# Mutations in a minibinder against the PGDYG protein

The target is the PGDYG protein, and the chain used here may be a single domain of it.

Target sequence: MLELKDLDLREDAQAGRYVKDETVQVAFAAESGALMSLEGANRYERGDALISSATGERWVVSRERFDAKYLPAEAGLAHGVDGAYRNRPSVVLARRMDEAFRIARSAAGDVLQGEAGDWVMQYAPGDYGVTQAQRFARVYRPAE

The binding site is built mostly from strands and loops, with a few helical residues. It mixes aromatic and aliphatic side chains with charged groups and accessible backbone. The binder is a helical miniprotein of 64 residues.

Starting binder sequence: SSYEEALDNFKKRLVDGEPGAQRLLNAFFNKMKGELPMAEVIEYKKNFFKALRKARKAKAKAKR

The predicted pose of the binder on its target:
């Protein structure tokens, strides 16, 4: 288990710049309800964005948060109409790890963990994530 | 409060040693990052790891 202390991908020669390039299908809820996701049942309200990925994963985003974070991905699609959307572009630093690792955030044990082949993500200094190799390959592209 | 409920479920799944729970948690944190302000994500993570540490201690003490 590799321990990543004082992590800063800005100083890592093996890190690169990437952007998320994933199109999702969105339906805006006609009424309150629930859907099953990998994290369990997600309750939603009328108007919430019900999202489906290309791999069939589903989740809920409130209308307000959806409007702040997503853009239409079809020509002529008005925001708030059912259809294809993508996240607003944002550059992330990322590096693939060849062995299992932990990202230590504090001595109190705020720890992210990944397996060999997983990617370390740095959204900002101190703001990290872990992305599975298969998903990274599918949804991320090198930034210009 | 779907984030609190989801994180409580992940806590239980991790304590129970469910295969793949860590990978799903990583994915869930990534989704939260895309959906919530940074300050809210930080607070959710802080509370989650505190609760996970407590739950693991309690299980270790009760298990024999």

Binder helix 1 lies against the target loop containing L38 and E39. Helix 2 reaches across the site, meeting target E39, W59, L112, Q113 and Y123, among others. Helix 3 touches the target around D110 and V111, and also at R65.

All structures and binding effects described here are computational predictions, not experimental measurements. Each candidate is made from the best design so far, called the reference, and compared with it. The starting binder is the first reference.

## Candidate 1: E5Y

With E5Y, in helix 1, predicted binding is about the same. The binder's glutamate forms a salt bridge with target R43, whereas tyrosine finds no lasting partner. The bridge therefore seems to contribute little, as is common when water competes for charged groups. The reference keeps E5.

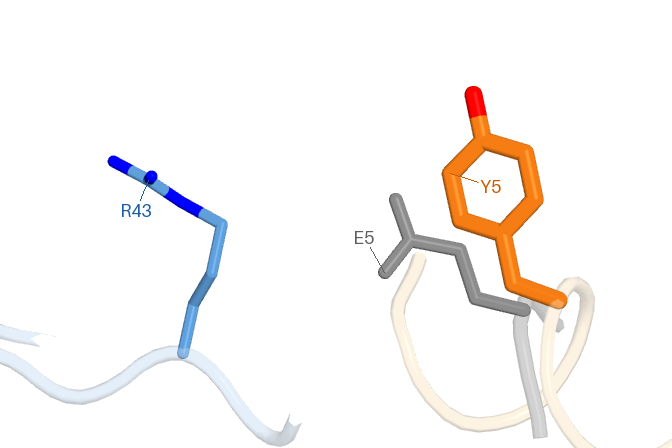
E5Y beside target R43, with the old side chain in gray, the new one in orange and target residues in blue. Here and below, any dashes link polar atoms that lie close in one sampled model; the text goes by what most predictions agree on, which may be fewer bonds.

## Candidate 2: N9R

N9R, also in helix 1, has a roughly neutral predicted effect. Asparagine only grazes target E39, while the longer arginine donates a hydrogen bond to that residue's backbone. The cost of fixing a flexible side chain in place may offset the bond, and the mutation is not kept.

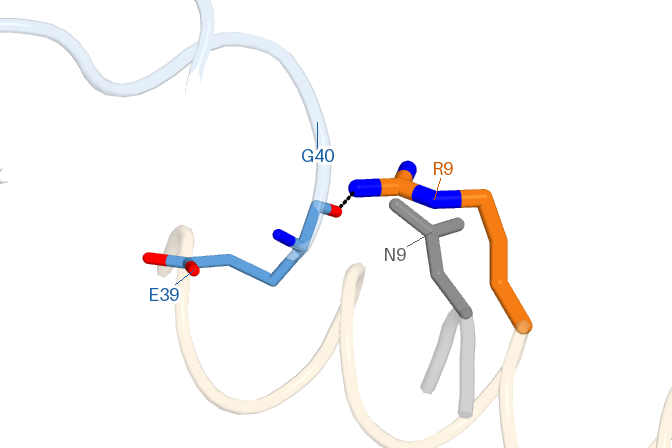
Binder mutation N9R with target E39 and G40.

## Candidate 3: N26T

Predicted binding is weaker with N26T, in helix 2. In the reference, the asparagine hydrogen-bonds to the backbone of target Q113 and rests against target V130. Threonine is shorter and branches close to the main chain, so it may miss that bond, although this complex is modelled too uncertainly to tell.

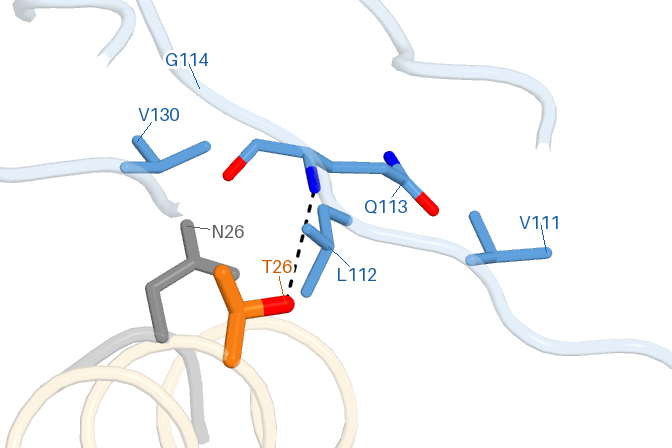
N26T near target L112, Q113 and V130.

## Candidate 4: N26D

The N26D candidate is expected to be a weaker binder, and it has no reliable placement on the target. Aspartate preserves the shape of asparagine but exchanges its hydrogen-bond donor for a negative charge. This suggests that shape alone is insufficient beside the backbone of target Q113. Binder N26 stays.

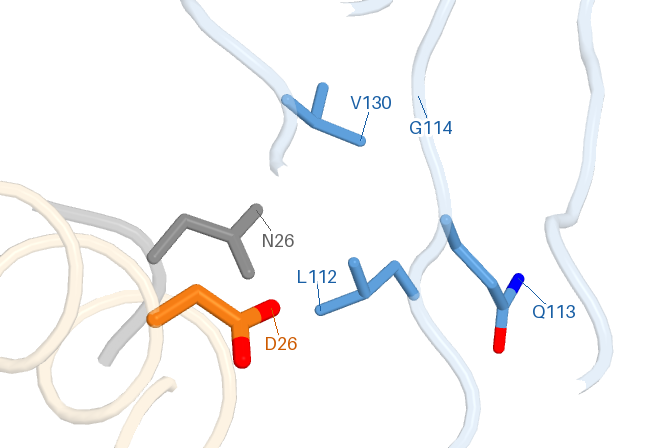
N26D with target Q113, G114 and V130.

## Candidate 5: R23Y/F28E

The predicted effect of R23Y/F28E, both in helix 2, is negative. In the reference, binder R23 forms salt bridges with target E115 and D118 and touches target Q132, while binder F28 lies against target E39.

The new contacts are uncertain. Tyrosine cannot preserve the salt bridges, and glutamate could repel target E39, but neither mutation is isolated, so the loss belongs to the pair.

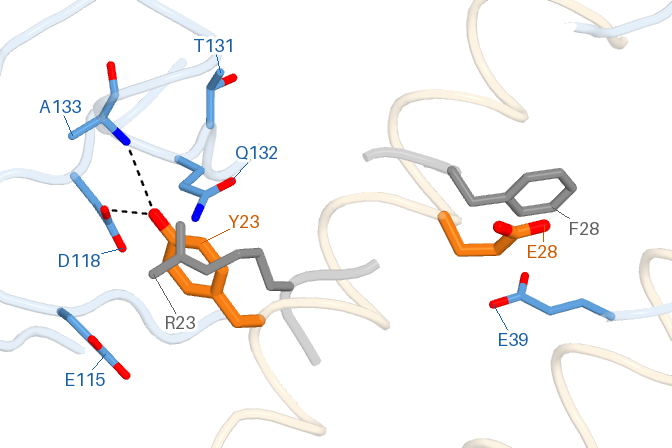
R23Y/F28E among target E39, E115, D118 and Q132.

## Candidate 6: K31F

K31F, in helix 2, makes predicted binding weaker. Lysine pairs its charge with target E39 and leans on target W59. Phenylalanine could in principle pack against a tryptophan, but it offers nothing to balance the acid. Lost charge is a plausible cause, though no dependable model of this complex confirms it.

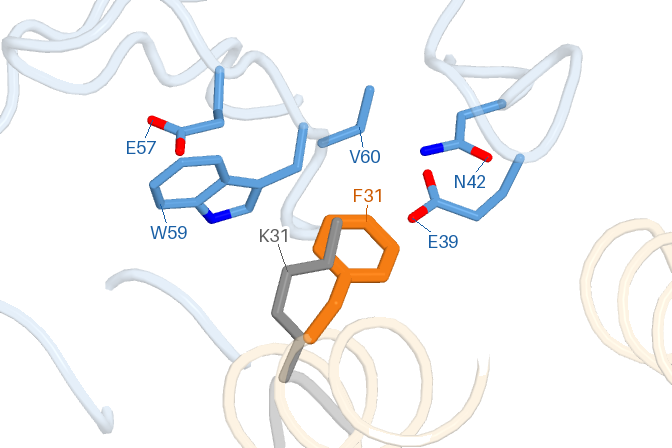
K31F facing target E39, E57 and W59.

## Candidate 7: F49Y

For F49Y, in helix 3, the predicted effect is negative. Phenylalanine sits against target D110, V111 and L112, but the tyrosine variant cannot be placed with confidence. The only chemical difference is a hydroxyl, which this patch may accommodate poorly.

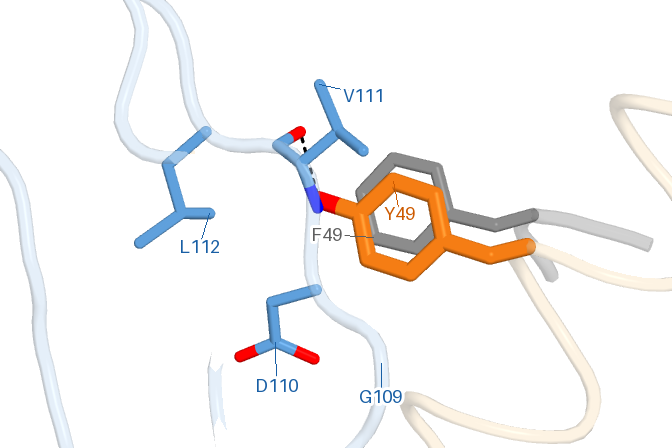
F49Y alongside target D110, V111 and L112.

## Candidate 8: R23I

R23I is expected to give a weaker binder. Its binding geometry is unresolved, but isoleucine has neither the charge nor the reach that arginine uses to pair with target E115 and D118. A long, basic side chain appears to suit this acidic patch. The starting binder remains the reference.

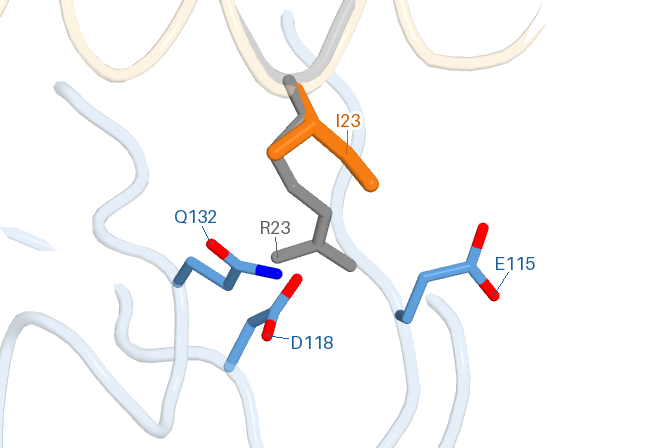
R23I near target E115, D118 and Q132.

## Candidate 9: K31R

With K31R, predicted binding is much stronger. Arginine retains lysine's salt bridge to target E39 and its packing against target W59, and it also pairs with target E57. Its broad, flat guanidinium group can engage neighboring acids together and suits an aromatic surface, which probably explains much of the gain.

Elsewhere, binder K45 no longer sits close to the like charge of target R105, which may also help. This candidate becomes the reference.

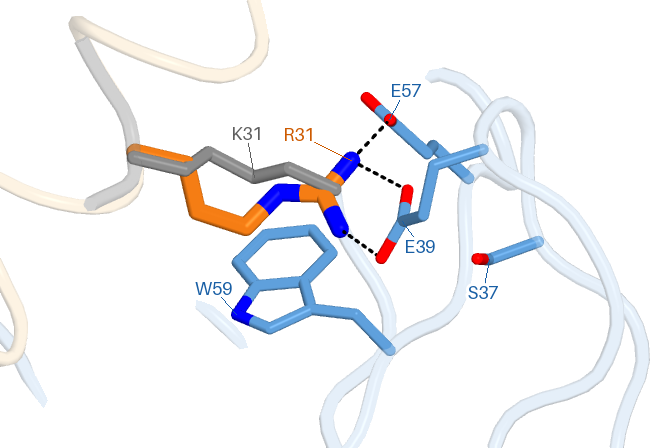
K31R with target S37, E39, E57 and W59.

## Candidate 10: I42W

Adding I42W, in helix 3, leaves predicted binding essentially unchanged. Isoleucine contacts target A108, and tryptophan contacts target A107 instead. The larger side chain apparently trades one small surface for another, and it is not carried forward.

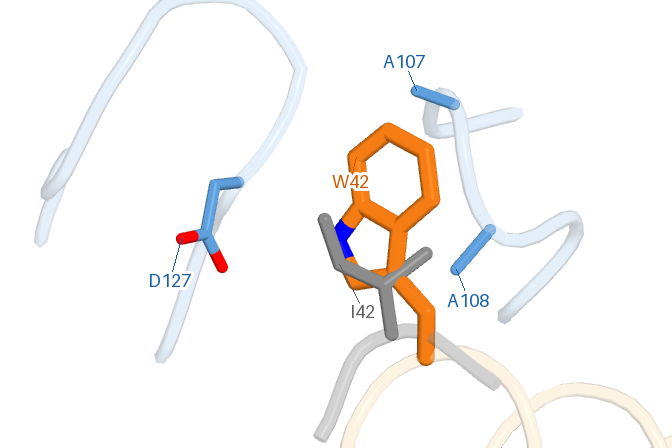
I42W beside target A107, A108 and D127.

## Candidate 11: N26V/F49W

The N26V/F49W candidate is expected to be a much weaker binder. Valine's side chain cannot reproduce the hydrogen bond from binder N26 to the backbone of target Q113. Tryptophan may be too bulky where binder F49 meets target D110, V111 and L112. With both changed together and no trustworthy structure, their contributions cannot be separated.

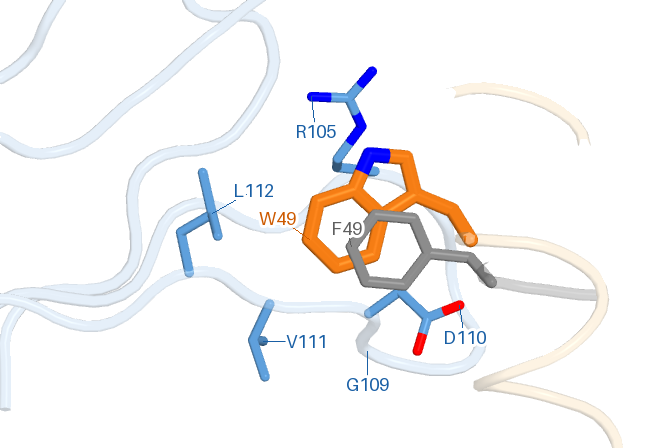
The F49W mutation near target R105, D110, V111 and L112.

## Candidate 12: F29Y

F29Y, in helix 2, has a strongly negative predicted effect. Both rings contact target L112. Next door, binder N30 gives up hydrogen bonds to target T131 and the backbone of target V130, and bonds to target K20, R135 and Y140 instead.

These contacts do not clearly explain so large a loss. One possibility is that the added hydroxyl is unwelcome beside the nonpolar target L112.

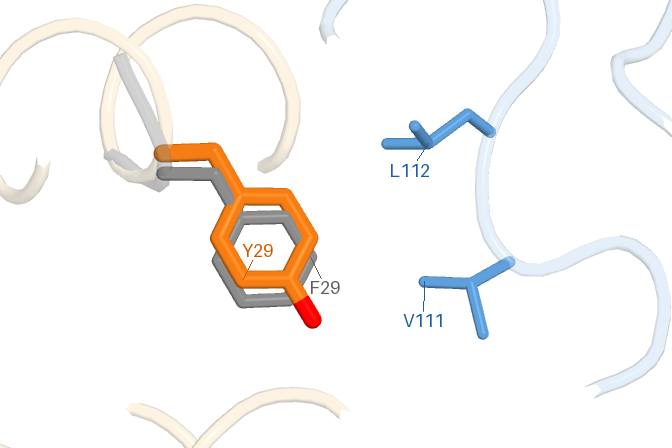
F29Y next to target V111 and L112.

## Candidate 13: F49Y

When F49Y is made in the reference carrying K31R, predicted binding is much weaker. Tyrosine still lies against target D110 and V111 and adds a hydrogen bond to the V111 backbone, but it loses phenylalanine's contact with target L112. The new polar bond apparently fails to repay the lost nonpolar packing and the cost of drawing a hydroxyl out of water.

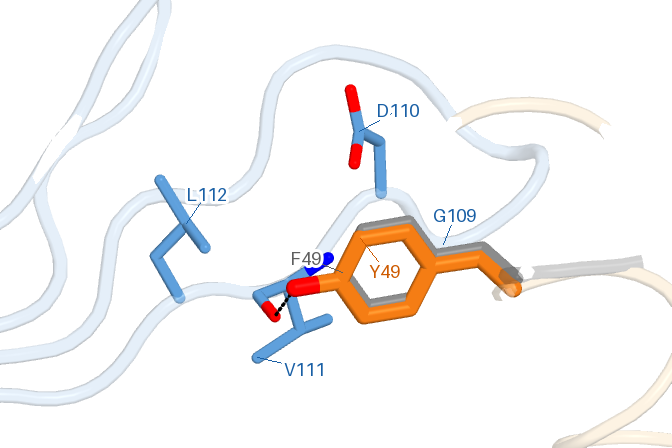
F49Y with target G109, D110, V111 and L112.

## Candidate 14: N26W

The predicted effect of N26W is large and negative. A bulky ring replaces the small amide that bonds to the backbone of target Q113 and touches target V130, and no convincing bound arrangement emerges. Together with the other substitutions here, this suggests that both the size and the bonding geometry of asparagine matter.

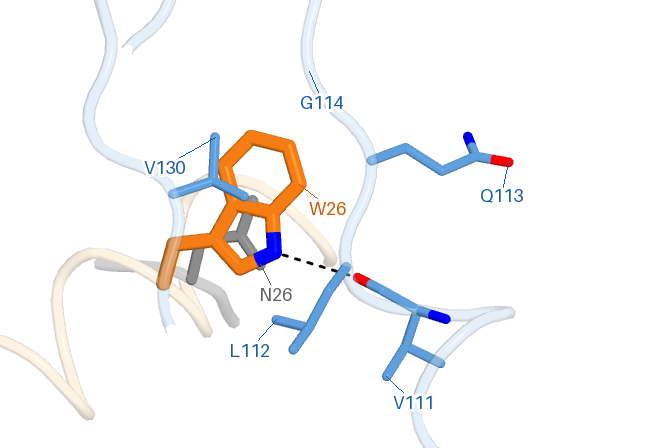
N26W among target V111, L112, Q113 and V130.

## Candidate 15: F10Y/F29L

F10Y/F29L is expected to be a stronger binder. In helix 1, the new tyrosine rests against target E39 just as phenylalanine does. In helix 2, the new leucine only brushes target L112, where phenylalanine makes fuller contact.

The contacts offer no clear reason for the gain. Tyrosine may suit the polar surroundings of target E39, and leucine generally favors helices, but neither can be credited alone. Both join K31R in the new reference.

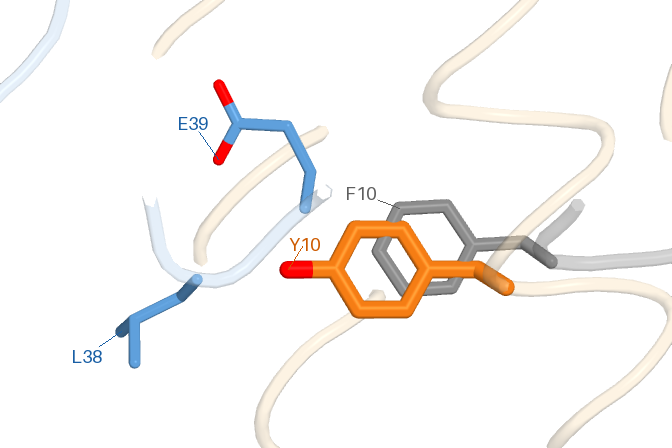
The F10Y mutation beside target L38 and E39.

## Candidate 16: Q22T

Predicted binding holds about level with Q22T, in helix 2. Glutamine lies against target Q113, which the shorter threonine scarcely reaches, while binder N9 settles against target E39. Either these changes are minor or they cancel. The reference keeps Q22.

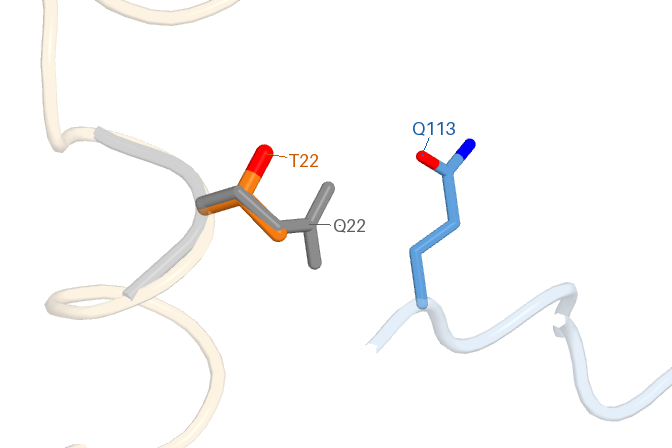
Binder mutation Q22T and target Q113.

## Candidate 17: Y10N

Y10N makes predicted binding weaker. The tyrosine ring rests on target E39, whereas asparagine makes only glancing contact. Binder N9 gains a hydrogen bond to the backbone of target E39, apparently without making up the difference. Since phenylalanine also packs here, ring surface is probably what matters, and binder Y10 stays.

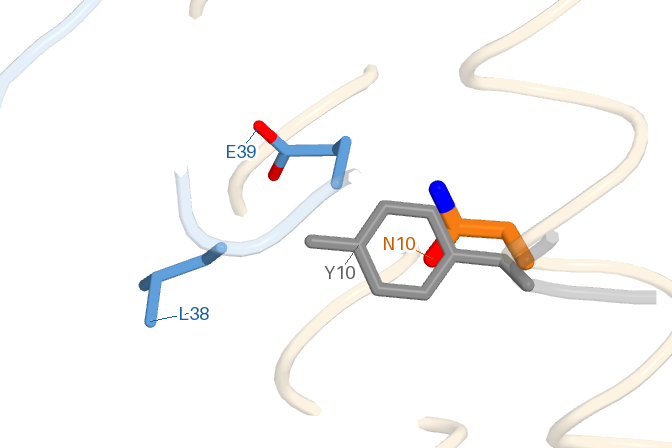
Y10N near target L38 and E39.

## Candidate 18: E5Q

The predicted effect of E5Q is about neutral. Glutamine loses the salt bridge to target R43 and has no persistent contact of its own, while binder Y10 gains a hydrogen bond to the backbone of target E39. As with E5Y, the bridge looks dispensable. The reference is unchanged.

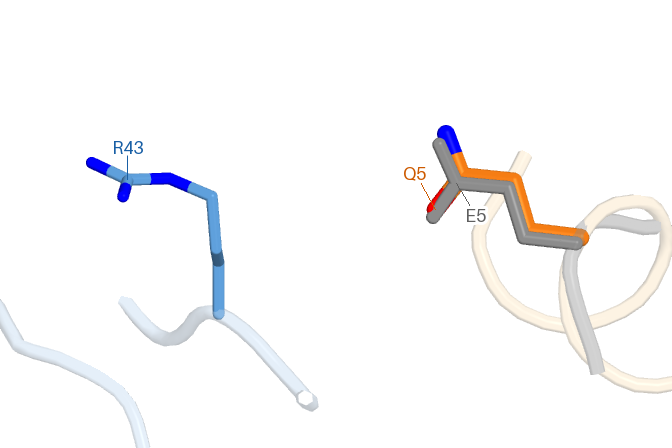
Binder mutation E5Q and target R43.

## Candidate 19: K33H

With K33H, in helix 2, predicted binding is stronger. Histidine keeps lysine's contact with target Y123 and replaces the salt bridge to target D127 with a hydrogen bond. A compact ring may fit against the tyrosine with less loss of flexibility.

Binder R23 also loses its bridge to target D118, and binder N30 switches from target V130 and T131 to target K20, R135 and Y140. The same switch accompanies the unfavorable F29Y, so it is not in itself a sign of improvement. K33H is carried forward.

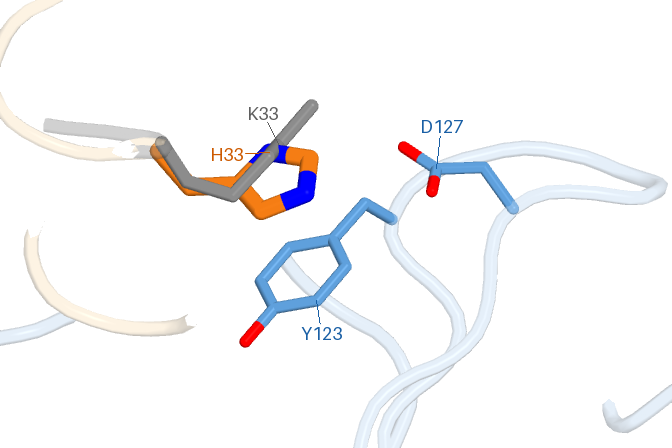
K33H beside target Y123 and D127.

## The resulting design: F10Y/F29L/K31R/K33H

The best design overall is candidate 19, which carries F10Y/F29L/K31R/K33H. Its predicted binding is much stronger than that of the starting binder, and its interface is modelled with confidence.

Final binder sequence: SSYEEALDNYKKRLVDGEPGAQRLLNAFLNRMHGELPMAEVIEYKKNFFKALRKARKAKAKAKR

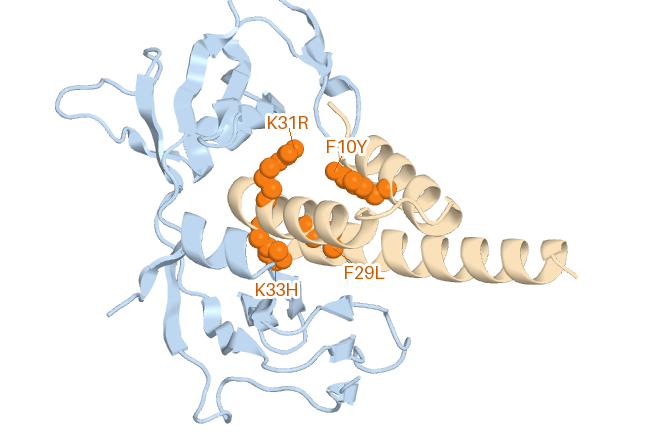
The whole final complex, with the target in pale blue, the binder in pale orange and side chains that differ from the start as orange spheres.

## What this target wants from a binder

The predictions favor an interface carried mainly by binder helix 2. The clearest gain comes from arginine at position 31, which engages target E39 and E57 while lying against target W59. Binder position 26 favors asparagine, whose amide meets the backbone of target Q113. Histidine is preferred to lysine at binder position 33, beside target Y123 and D127, and arginine suits binder position 23, near target E115. Binder N30 and E35 also form hydrogen bonds in the model, but their importance is untested.

On the flanking helices, the predictions favor an aromatic ring at binder position 10, against target E39, and phenylalanine at binder position 49, against target L112. Leucine at binder position 29 is supported only in combination with Y10. Binder positions 5, 9, 22 and 42 accept the substitutions tried with little predicted change.

The predictions argue against replacing binder N26, putting nonpolar residues at binder positions 23 or 31, exchanging the ring at position 10 for a small polar group, or placing tyrosine at positions 29 or 49. An extra hydrogen bond or a larger side chain is not enough by itself: the favored residues appear to match both the shape and the chemistry of the surface they face.